Researcher: The target is the uncharacterized protein TP_0007 from Treponema pallidum.

Target sequence: MLALAEDSTIKAIVVSQAVPGVSKAFGIIKSKRPDVLLFAGEPLEPVEMLQESADIVVSQDYLFGGYAVPWVAERMGARTLVHVSFPRHMSYPGLRVRRTVMRAACTDLGLSFAHEEAPDPVDGVSDGELEDFFHKTIVKWIKKYGKETLFYCTNDAHNRPLISALLKYGGMLIGATIFDYADALGVHYAELEDVYKIREKVEKSLVASAQRGALD

Starting minibinder: GVNVKTTIYGGDPNDIIAARYVARVKAGRVTDDWTLPVEHDGIDYKLKREGEIIRLLDADNNVLAVFEIL

Modelled complex:
């Protein structure tokens, strides 16, 4: 690593797994060659310590999600993955990197990839406006992409209103927690200690909702 | 995924990080030569594996980075 800093043709050093000692090495390199960009992935040192010298620090959990979501979508029988976000999130370099990984992973796995915008939850948009948006828009998205479409939202605030719409109009969702499903179905979880019990209640409620839809 | 030695010649650092991760994952799954498009906000790249070398290429086929499989 330090020998690379002596090569004047080197513009950046990327460490894929930032083991203990990388922060010290980066500190030495930055003091001698402040022009060299230093990238650290998968930090095994405290992120704060590494950030003192690294120009970019990226966790593998973050990038793993970019590949894992398309992998799960393919296994669920999706033919299209729709990445749902908004300009504020897409201004964050890490979220753009994850989207780029996600798009490339879709290509690798034979899935179509699309990006769609939803209202930013912090721009004075009410919960009712988000719910109205998704109920109107999910019909359009399913018509555009087909029923074998998995949706992934970058903001958790979109999960509940999107789940509500998907239960009515069809489609798939990944990235939502069991608590997002509980909220969308009106399942009470404040008194539950065990996530498997919450899951059980949610699953029973989903069956009941499907049976009511079938009677309509 | 596989470990790689990375050499960077240019390009957007965020795109290089994304491309590198994808290259490592695919190279661990597919040992034969391959080409994979990588698109970012109107900029087209591709990853091209030839033996134990994976190149990140821009639209003009300039080499932006090289990932050597260890």
């Amino acid at each position: 690593m330090l020998a690379l800093a002596e090569d004047s043709t080197i513009k950046a050093i990327v460490v894929s797994q930032a083991v203990p000692g990388v922060s010290k090495a980066f500190g030495i390199i930055k003091s001698k060659r402040p022009d060299v960009l230093l990238f650290a992935g998968e930090p095994l040192e405290p992120v704060e310590m590494l950030q003192e010298s690294a120009d970019i620090v990226v966790s593998q959990d973050y990038l793993f999600g970019g590949y894992a979501v398309p992998w799960v979508a393919e296994r669920m029988g999706a033919r299209t993955l729709v990445h749902v976000s908004f300009p504020r999130h897409m201004s964050y370099p890490g979220l753009r990197v994850r989207r780029t990984v996600m798009r490339a992973a879709c290509t690798d796995l034979g899935l179509s990839f699309a990006h769609e915008e939803a209202p930013d939850p912090v721009d004075g948009v009410s919960d009712g406006e988000l719910e109205d948006f998704f109920h109107k828009t999910i019909v359009k998205w399913i018509k555009k992409y087909g029923k074998e479409t998995l949706f992934y939202c970058t903001n958790d605030a979109h999960n509940r209103p999107l789940i509500s719409a998907l239960l009515k109009y069809g489609g798939m969702l990944i990235g939502a927690t069991i608590f997002d499903y509980a909220d969308a179905l009106g399942v009470h979880y404040a008194e539950l200690e065990d996530v498997y019990k919450i899951r059980e209640k949610v699953e029973k409620s989903l069956v009941a909702s499907a049976q009511r839809g079938a009677l309509d | 995924g596989v470990n790689v030695k990375t050499t960077i010649y240019g390009g957007d650092p965020n795109d290089i990080i994304a491309a590198r991760y994808v290259a490592r994952v695919k190279a661990g799954r597919v040992t034969d030569d391959w080409t994979l498009p990588v698109e970012h906000d109107g900029i087209d790249y591709k990853l091209k594996r030839e033996g134990e070398i994976i190149r990140l290429l821009d639209a003009d086929n300039n080499v932006l980075a090289v990932f050597e499989i260890l």

Modeller: The structures and binding effects described here, however plausible, are computed rather than measured.

Researcher: Would Y21A with D41N hurt the binder's grip on the target?

Modeller: Yes, it is predicted to weaken binding. Binder Tyr21 rests against target Leu63 and Phe64, and binder Asp41 forms a salt bridge with target Arg99. Without the ring and the charge, no reliable pose emerges. Either loss could matter. The starting design remains the template, our best so far.

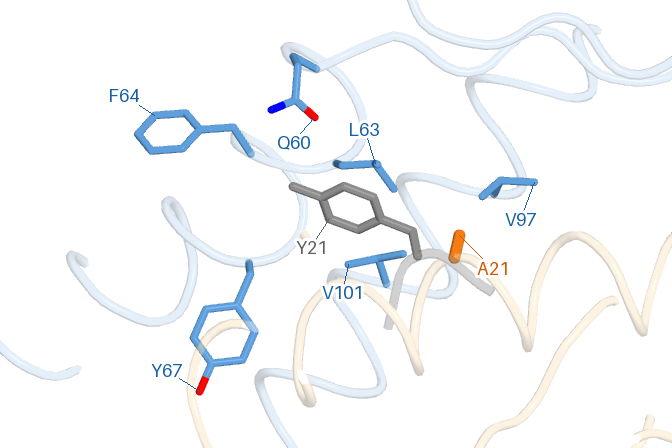
Y21A near target Leu63, Phe64 and Tyr67, with the old side chain gray, the new one orange and target residues blue. These views use one predicted model apiece and draw its polar contacts as dashes; some don't hold up in repeat predictions, and the text doesn't count them.

Researcher: How would you classify T6V with A18L?

Modeller: Affinity-reducing, by prediction, with an uncertain pose. Binder Thr6 has no steady target contact, while Ala18 sits against target Thr100, where leucine may be too bulky.

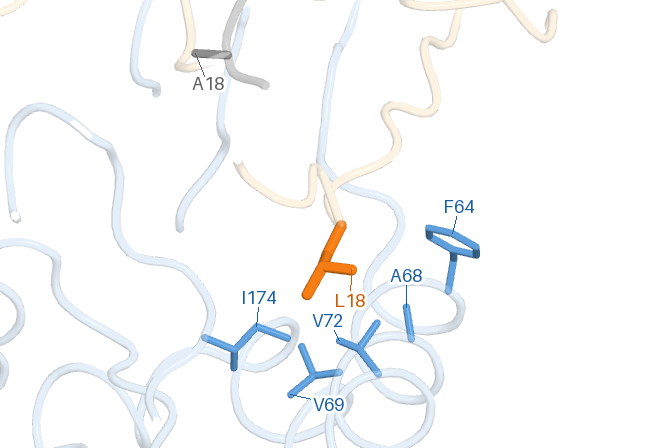
A18L near target Phe64, Ala68 and Val72, with the old binder overlaid on the new pose.

Researcher: Is binding preserved with Y21W and H40D?

Modeller: Essentially preserved in the prediction, though the pose is doubtful. Tryptophan keeps a ring at position 21, while aspartate replaces a histidine that touches target Arg96 and hydrogen-bonds to Thr100. The contacts cannot explain this tolerance, and the template stays.

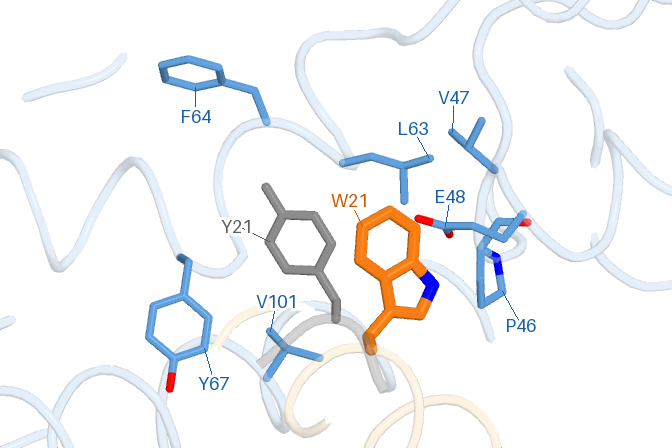
Y21W near target Leu63, Phe64 and Tyr67.

Researcher: Is the design with V25R and V38L a poorer binder than the template?

Modeller: No, it is predicted to bind better and becomes the template. Binder Arg25 lies against target Tyr67, as valine did. Binder Leu38 settles onto target Thr100 and Ala104, which the shorter valine only grazed, and binder Ile17 gains contact with target Leu63. Leucine's reach plausibly helps, though its effect is not isolated.

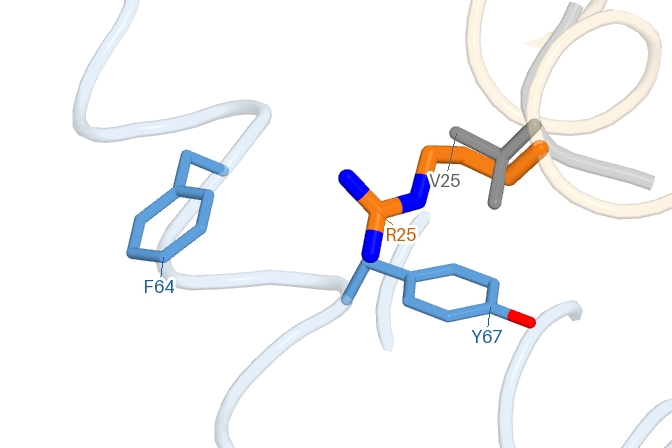
V25R near target Phe64 and Tyr67.

Researcher: Would G1M with R25V be worth keeping?

Modeller: Yes, predicted binding improves greatly, making this the template. Binder position 1 has no steady target contact either way, and the restored Val25 still meets target Tyr67. The pose shifts: binder Tyr21 now hydrogen-bonds to the backbone of target Phe64 and touches Val101. Binder Ile17 leaves target Leu63, and binder Arg29 loses its hydrogen bond to target Tyr67. The gain may reflect this reseating.

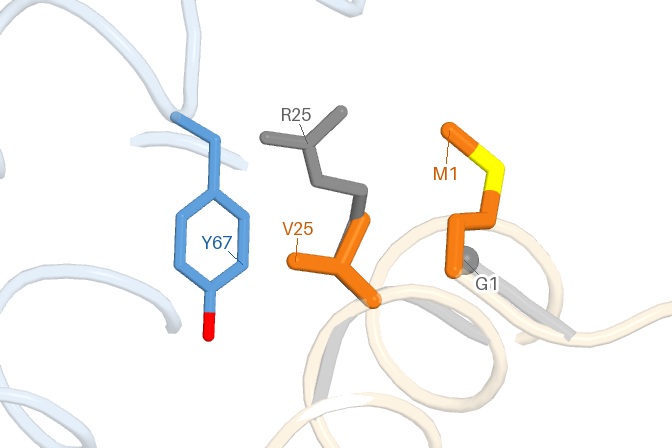
R25V and G1M with target Tyr67, the old binder overlaid on the new pose.

Researcher: Would L38R with E39D hurt the grip?

Modeller: Yes, modelled binding weakens sharply, with no dependable pose. Arginine puts a charge where binder Leu38 covers target Thr100 and Ala104. Binder Glu39 makes a backbone hydrogen bond to target Thr100 and a salt bridge to Arg103, which the shorter aspartate may struggle to reach.

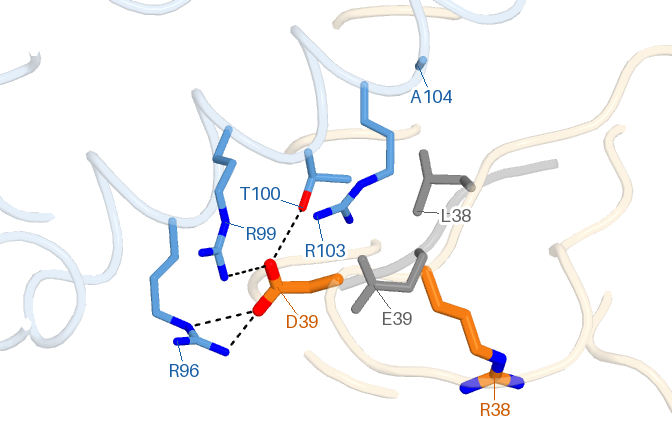
E39D and L38R near target Thr100, Arg103 and Ala104.

Researcher: How would you classify V25I with L38N?

Modeller: Strongly affinity-reducing in the prediction, and the binder's placement is unresolved. Isoleucine adds bulk beside target Tyr67, while asparagine offers a polar amide to the patch at Thr100 and Ala104. Lost nonpolar packing is a plausible cause, but so is crowding.

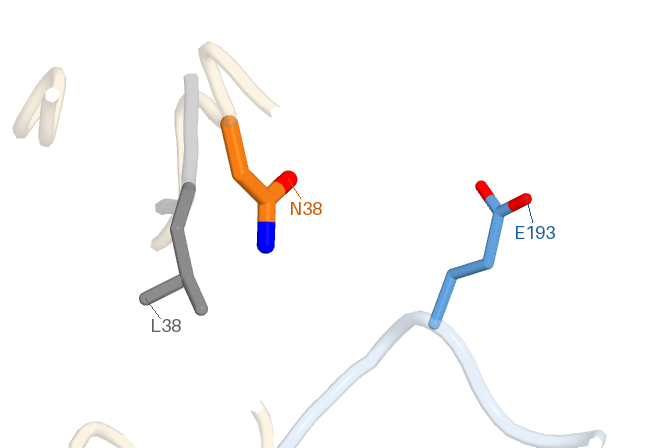
L38N near target Glu193, with the old binder overlaid on the new pose.

Researcher: Is binding preserved with A18K and L36H?

Modeller: No, it is predicted to fall steeply, without a trustworthy pose. Lysine brings a long, charged chain to alanine's spot against target Thr100. Histidine replaces the leucine lying on target Thr107 and Asp108. Both sites may prefer nonpolar partners.

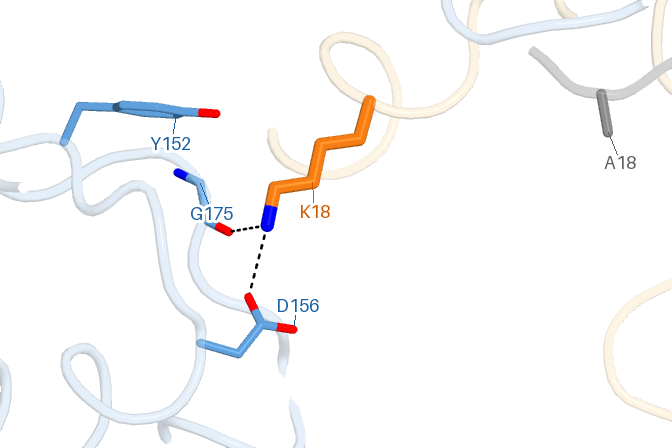
A18K near target Tyr152, Asp156 and Gly175, with the old binder overlaid on the new pose.

Researcher: Does H40Y with L57Y make a poorer binder?

Modeller: Yes, far poorer by prediction, and its pose is unsettled. Binder His40 fits against target Arg96, Val97 and Thr100, hydrogen-bonding to the last, a geometry the larger tyrosine may not match. Binder Leu57 has no steady target contact, but replacing it could disturb the fold.

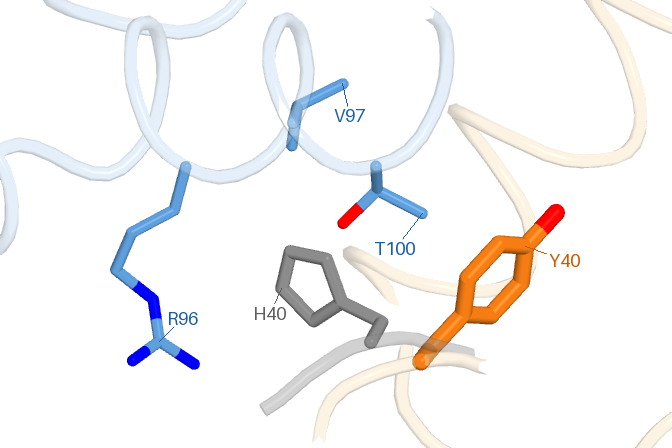
H40Y near target Arg96, Val97 and Thr100.

Researcher: Would Y21H with L38M be worth keeping?

Modeller: No, computed binding declines greatly. Binder His21 still touches target Leu63 and Val101, with its hydrogen bond moving from the backbone of Phe64 to that of Leu63. Binder Met38 keeps leucine's partners, but Glu39 loses its backbone hydrogen bond to target Thr100. These modest changes do not readily explain so large a drop.

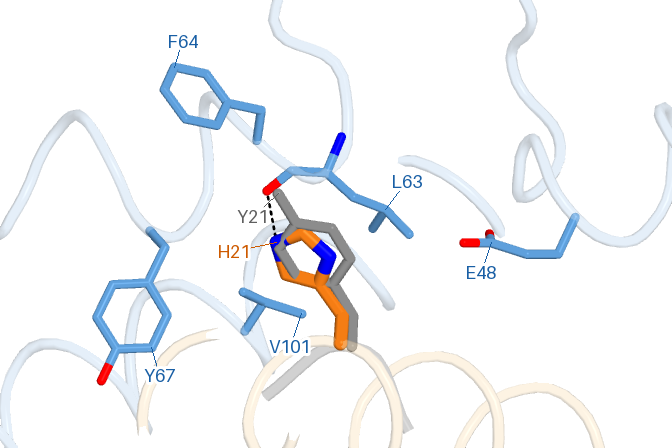
Y21H near target Leu63, Phe64 and Val101.

Researcher: Would K26V with R29Y hurt the grip?

Modeller: Yes, binding is expected to weaken severely, and no clear pose remains. Binder Lys26 and Arg29 both form salt bridges with target Asp108, and the arginine also leans on target Trp71. Removing both positive charges probably leaves that aspartate without a suitable partner.

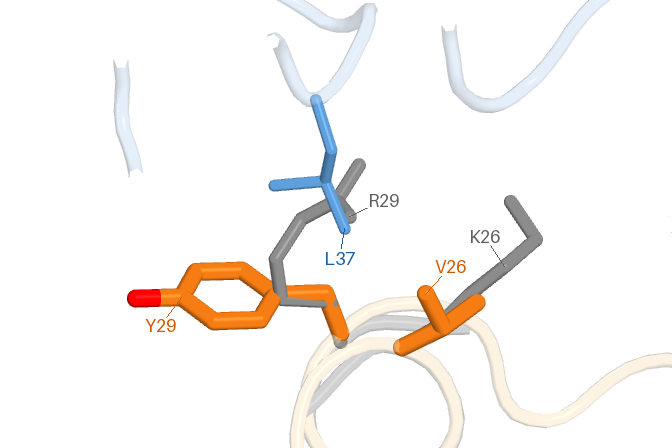
R29Y and K26V with target Leu37, the old binder overlaid on the new pose.

Researcher: How would you classify N14L with I17Q?

Modeller: Affinity-reducing, as modelled. Binder Leu14 keeps asparagine's contact with target Val97, while Gln17 trades target Pro46, Glu48 and Met49 for Leu63. Binder Ala18 leaves target Thr100, and binder Tyr21 loses its hydrogen bond and its contact with target Val101, suggesting a less snug helix.

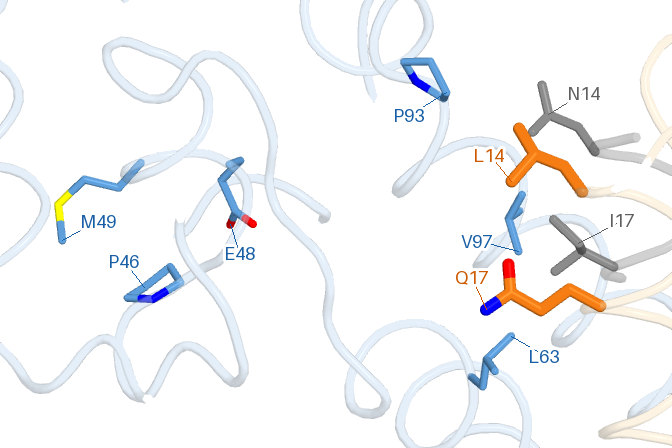
I17Q and N14L near target Pro46, Leu63 and Val97.

Researcher: Is binding preserved with I17W and Y21L?

Modeller: Yes, predicted binding is essentially preserved, and the template stays. Binder Trp17 only brushes target Leu63, while Leu21 lacks tyrosine's hydrogen bond but covers target Leu63 and Phe64. Binder Asn14 and Ala18 lose their contacts, perhaps offset by Met1 reaching target Phe64 and Val25 reaching target Trp71.

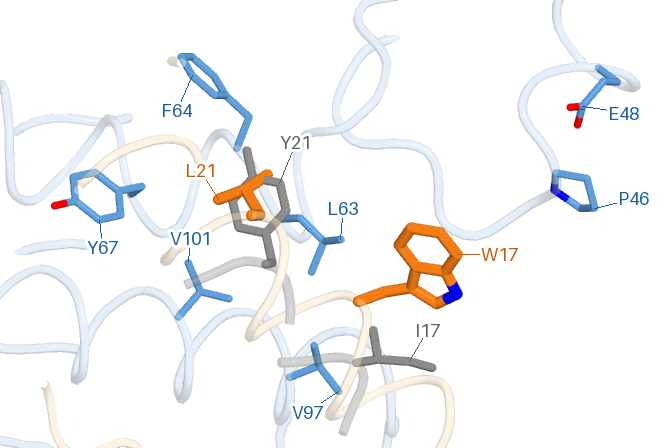
Y21L and I17W near target Leu63, Phe64 and Tyr67.

Researcher: Does N14F with H40L make a poorer binder?

Modeller: Yes, a much poorer one in the prediction. Binder Phe14 extends beyond target Val97 to Phe39, Ile56, Pro93 and Arg96. Binder Leu40 touches target Thr100 without histidine's hydrogen bond. The pose shifts, taking binder Tyr21 and Val22 off target Val101, and the added contacts apparently fail to compensate.

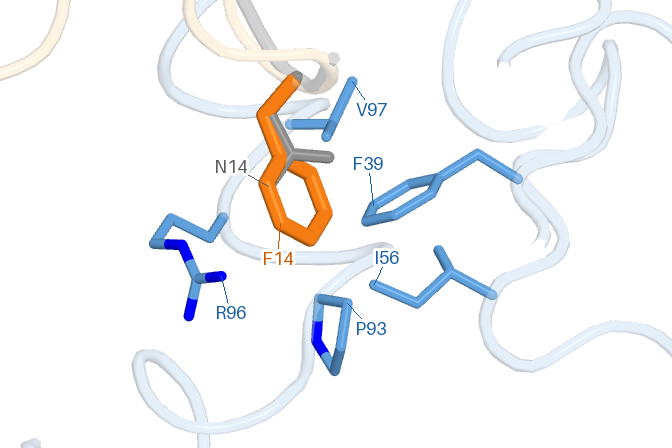
N14F near target Phe39, Ile56 and Val97, with the old binder overlaid on the new pose.

Researcher: Would R20N with L36I be worth keeping?

Modeller: Not especially; predicted binding barely changes, so the template stays. Binder Ile36 keeps leucine's hold on target Thr107 and Asp108. Binder Asn20 meets target Leu44, where arginine had no steady partner, but binder Leu38 slips off target Ala104. Gains and losses may cancel.

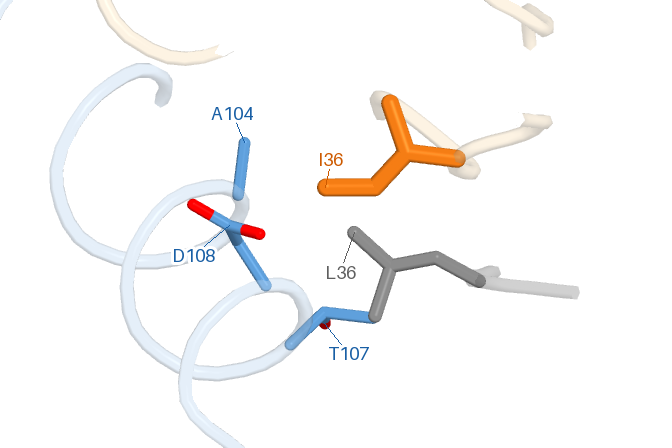
L36I near target Ala104, Thr107 and Asp108.

Researcher: Would M1G with D15L hurt the grip?

Modeller: No, it is predicted to improve it, and both substitutions are kept. Neither position steadily contacts the target, before or after. Binder Ile17 regains target Leu63, and binder Tyr21 adds target Tyr67 while losing its hydrogen bond. Binder His40 leaves target Arg96. The benefit seems indirect, and its cause is unclear.

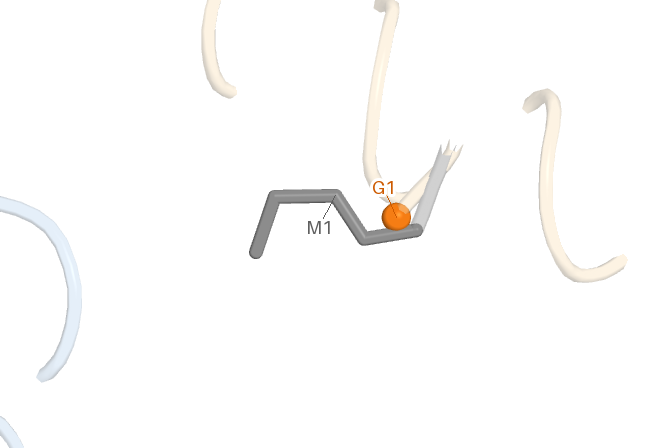
M1G with the old binder overlaid on the new pose and no target residue close enough to draw.

Researcher: Which design is best overall?

Modeller: This last one, which differs from the start by D15L and V38L. It is predicted to bind far better than the start, with a confidently modelled interface.

Final sequence: GVNVKTTIYGGDPNLIIAARYVARVKAGRVTDDWTLPLEHDGIDYKLKREGEIIRLLDADNNVLAVFEIL

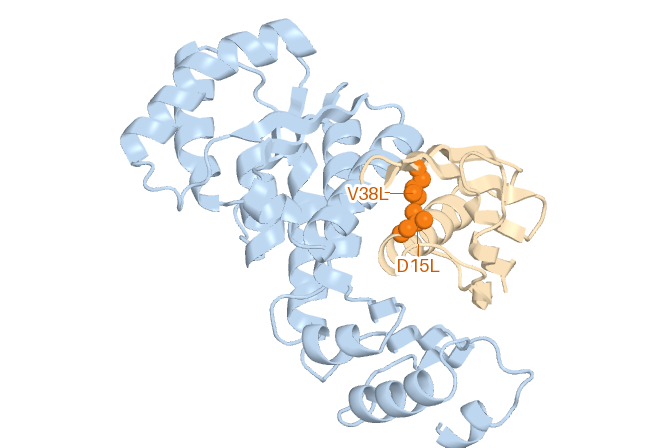
The final complex, with the target pale blue, the binder pale orange and side chains that differ from the start as orange spheres.

Researcher: What does this target want from a binder?

Modeller: The predictions favor a helix and a strand laid against the target's helices, though paired substitutions make each preference an inference. On the binder's helix, they favor a small Ala18 against target Thr100 and a large hydrophobic residue at 21 against target Leu63 and Phe64. Valines at 22 and 25 cover target Tyr67, and positive charges at 26 and 29 pair with target Asp108.

On the binder's strand, they favor leucine or isoleucine at 36 against target Thr107, leucine at 38 over target Thr100 and Ala104, and glutamate at 39 for target Arg103. Histidine at 40 supplies a hydrogen bond to target Thr100, although one design with aspartate there holds level.

They argue against bulk at binder position 18, polar side chains at 36 or 38, tyrosine or leucine at 40, and stripping both charges from 26 and 29.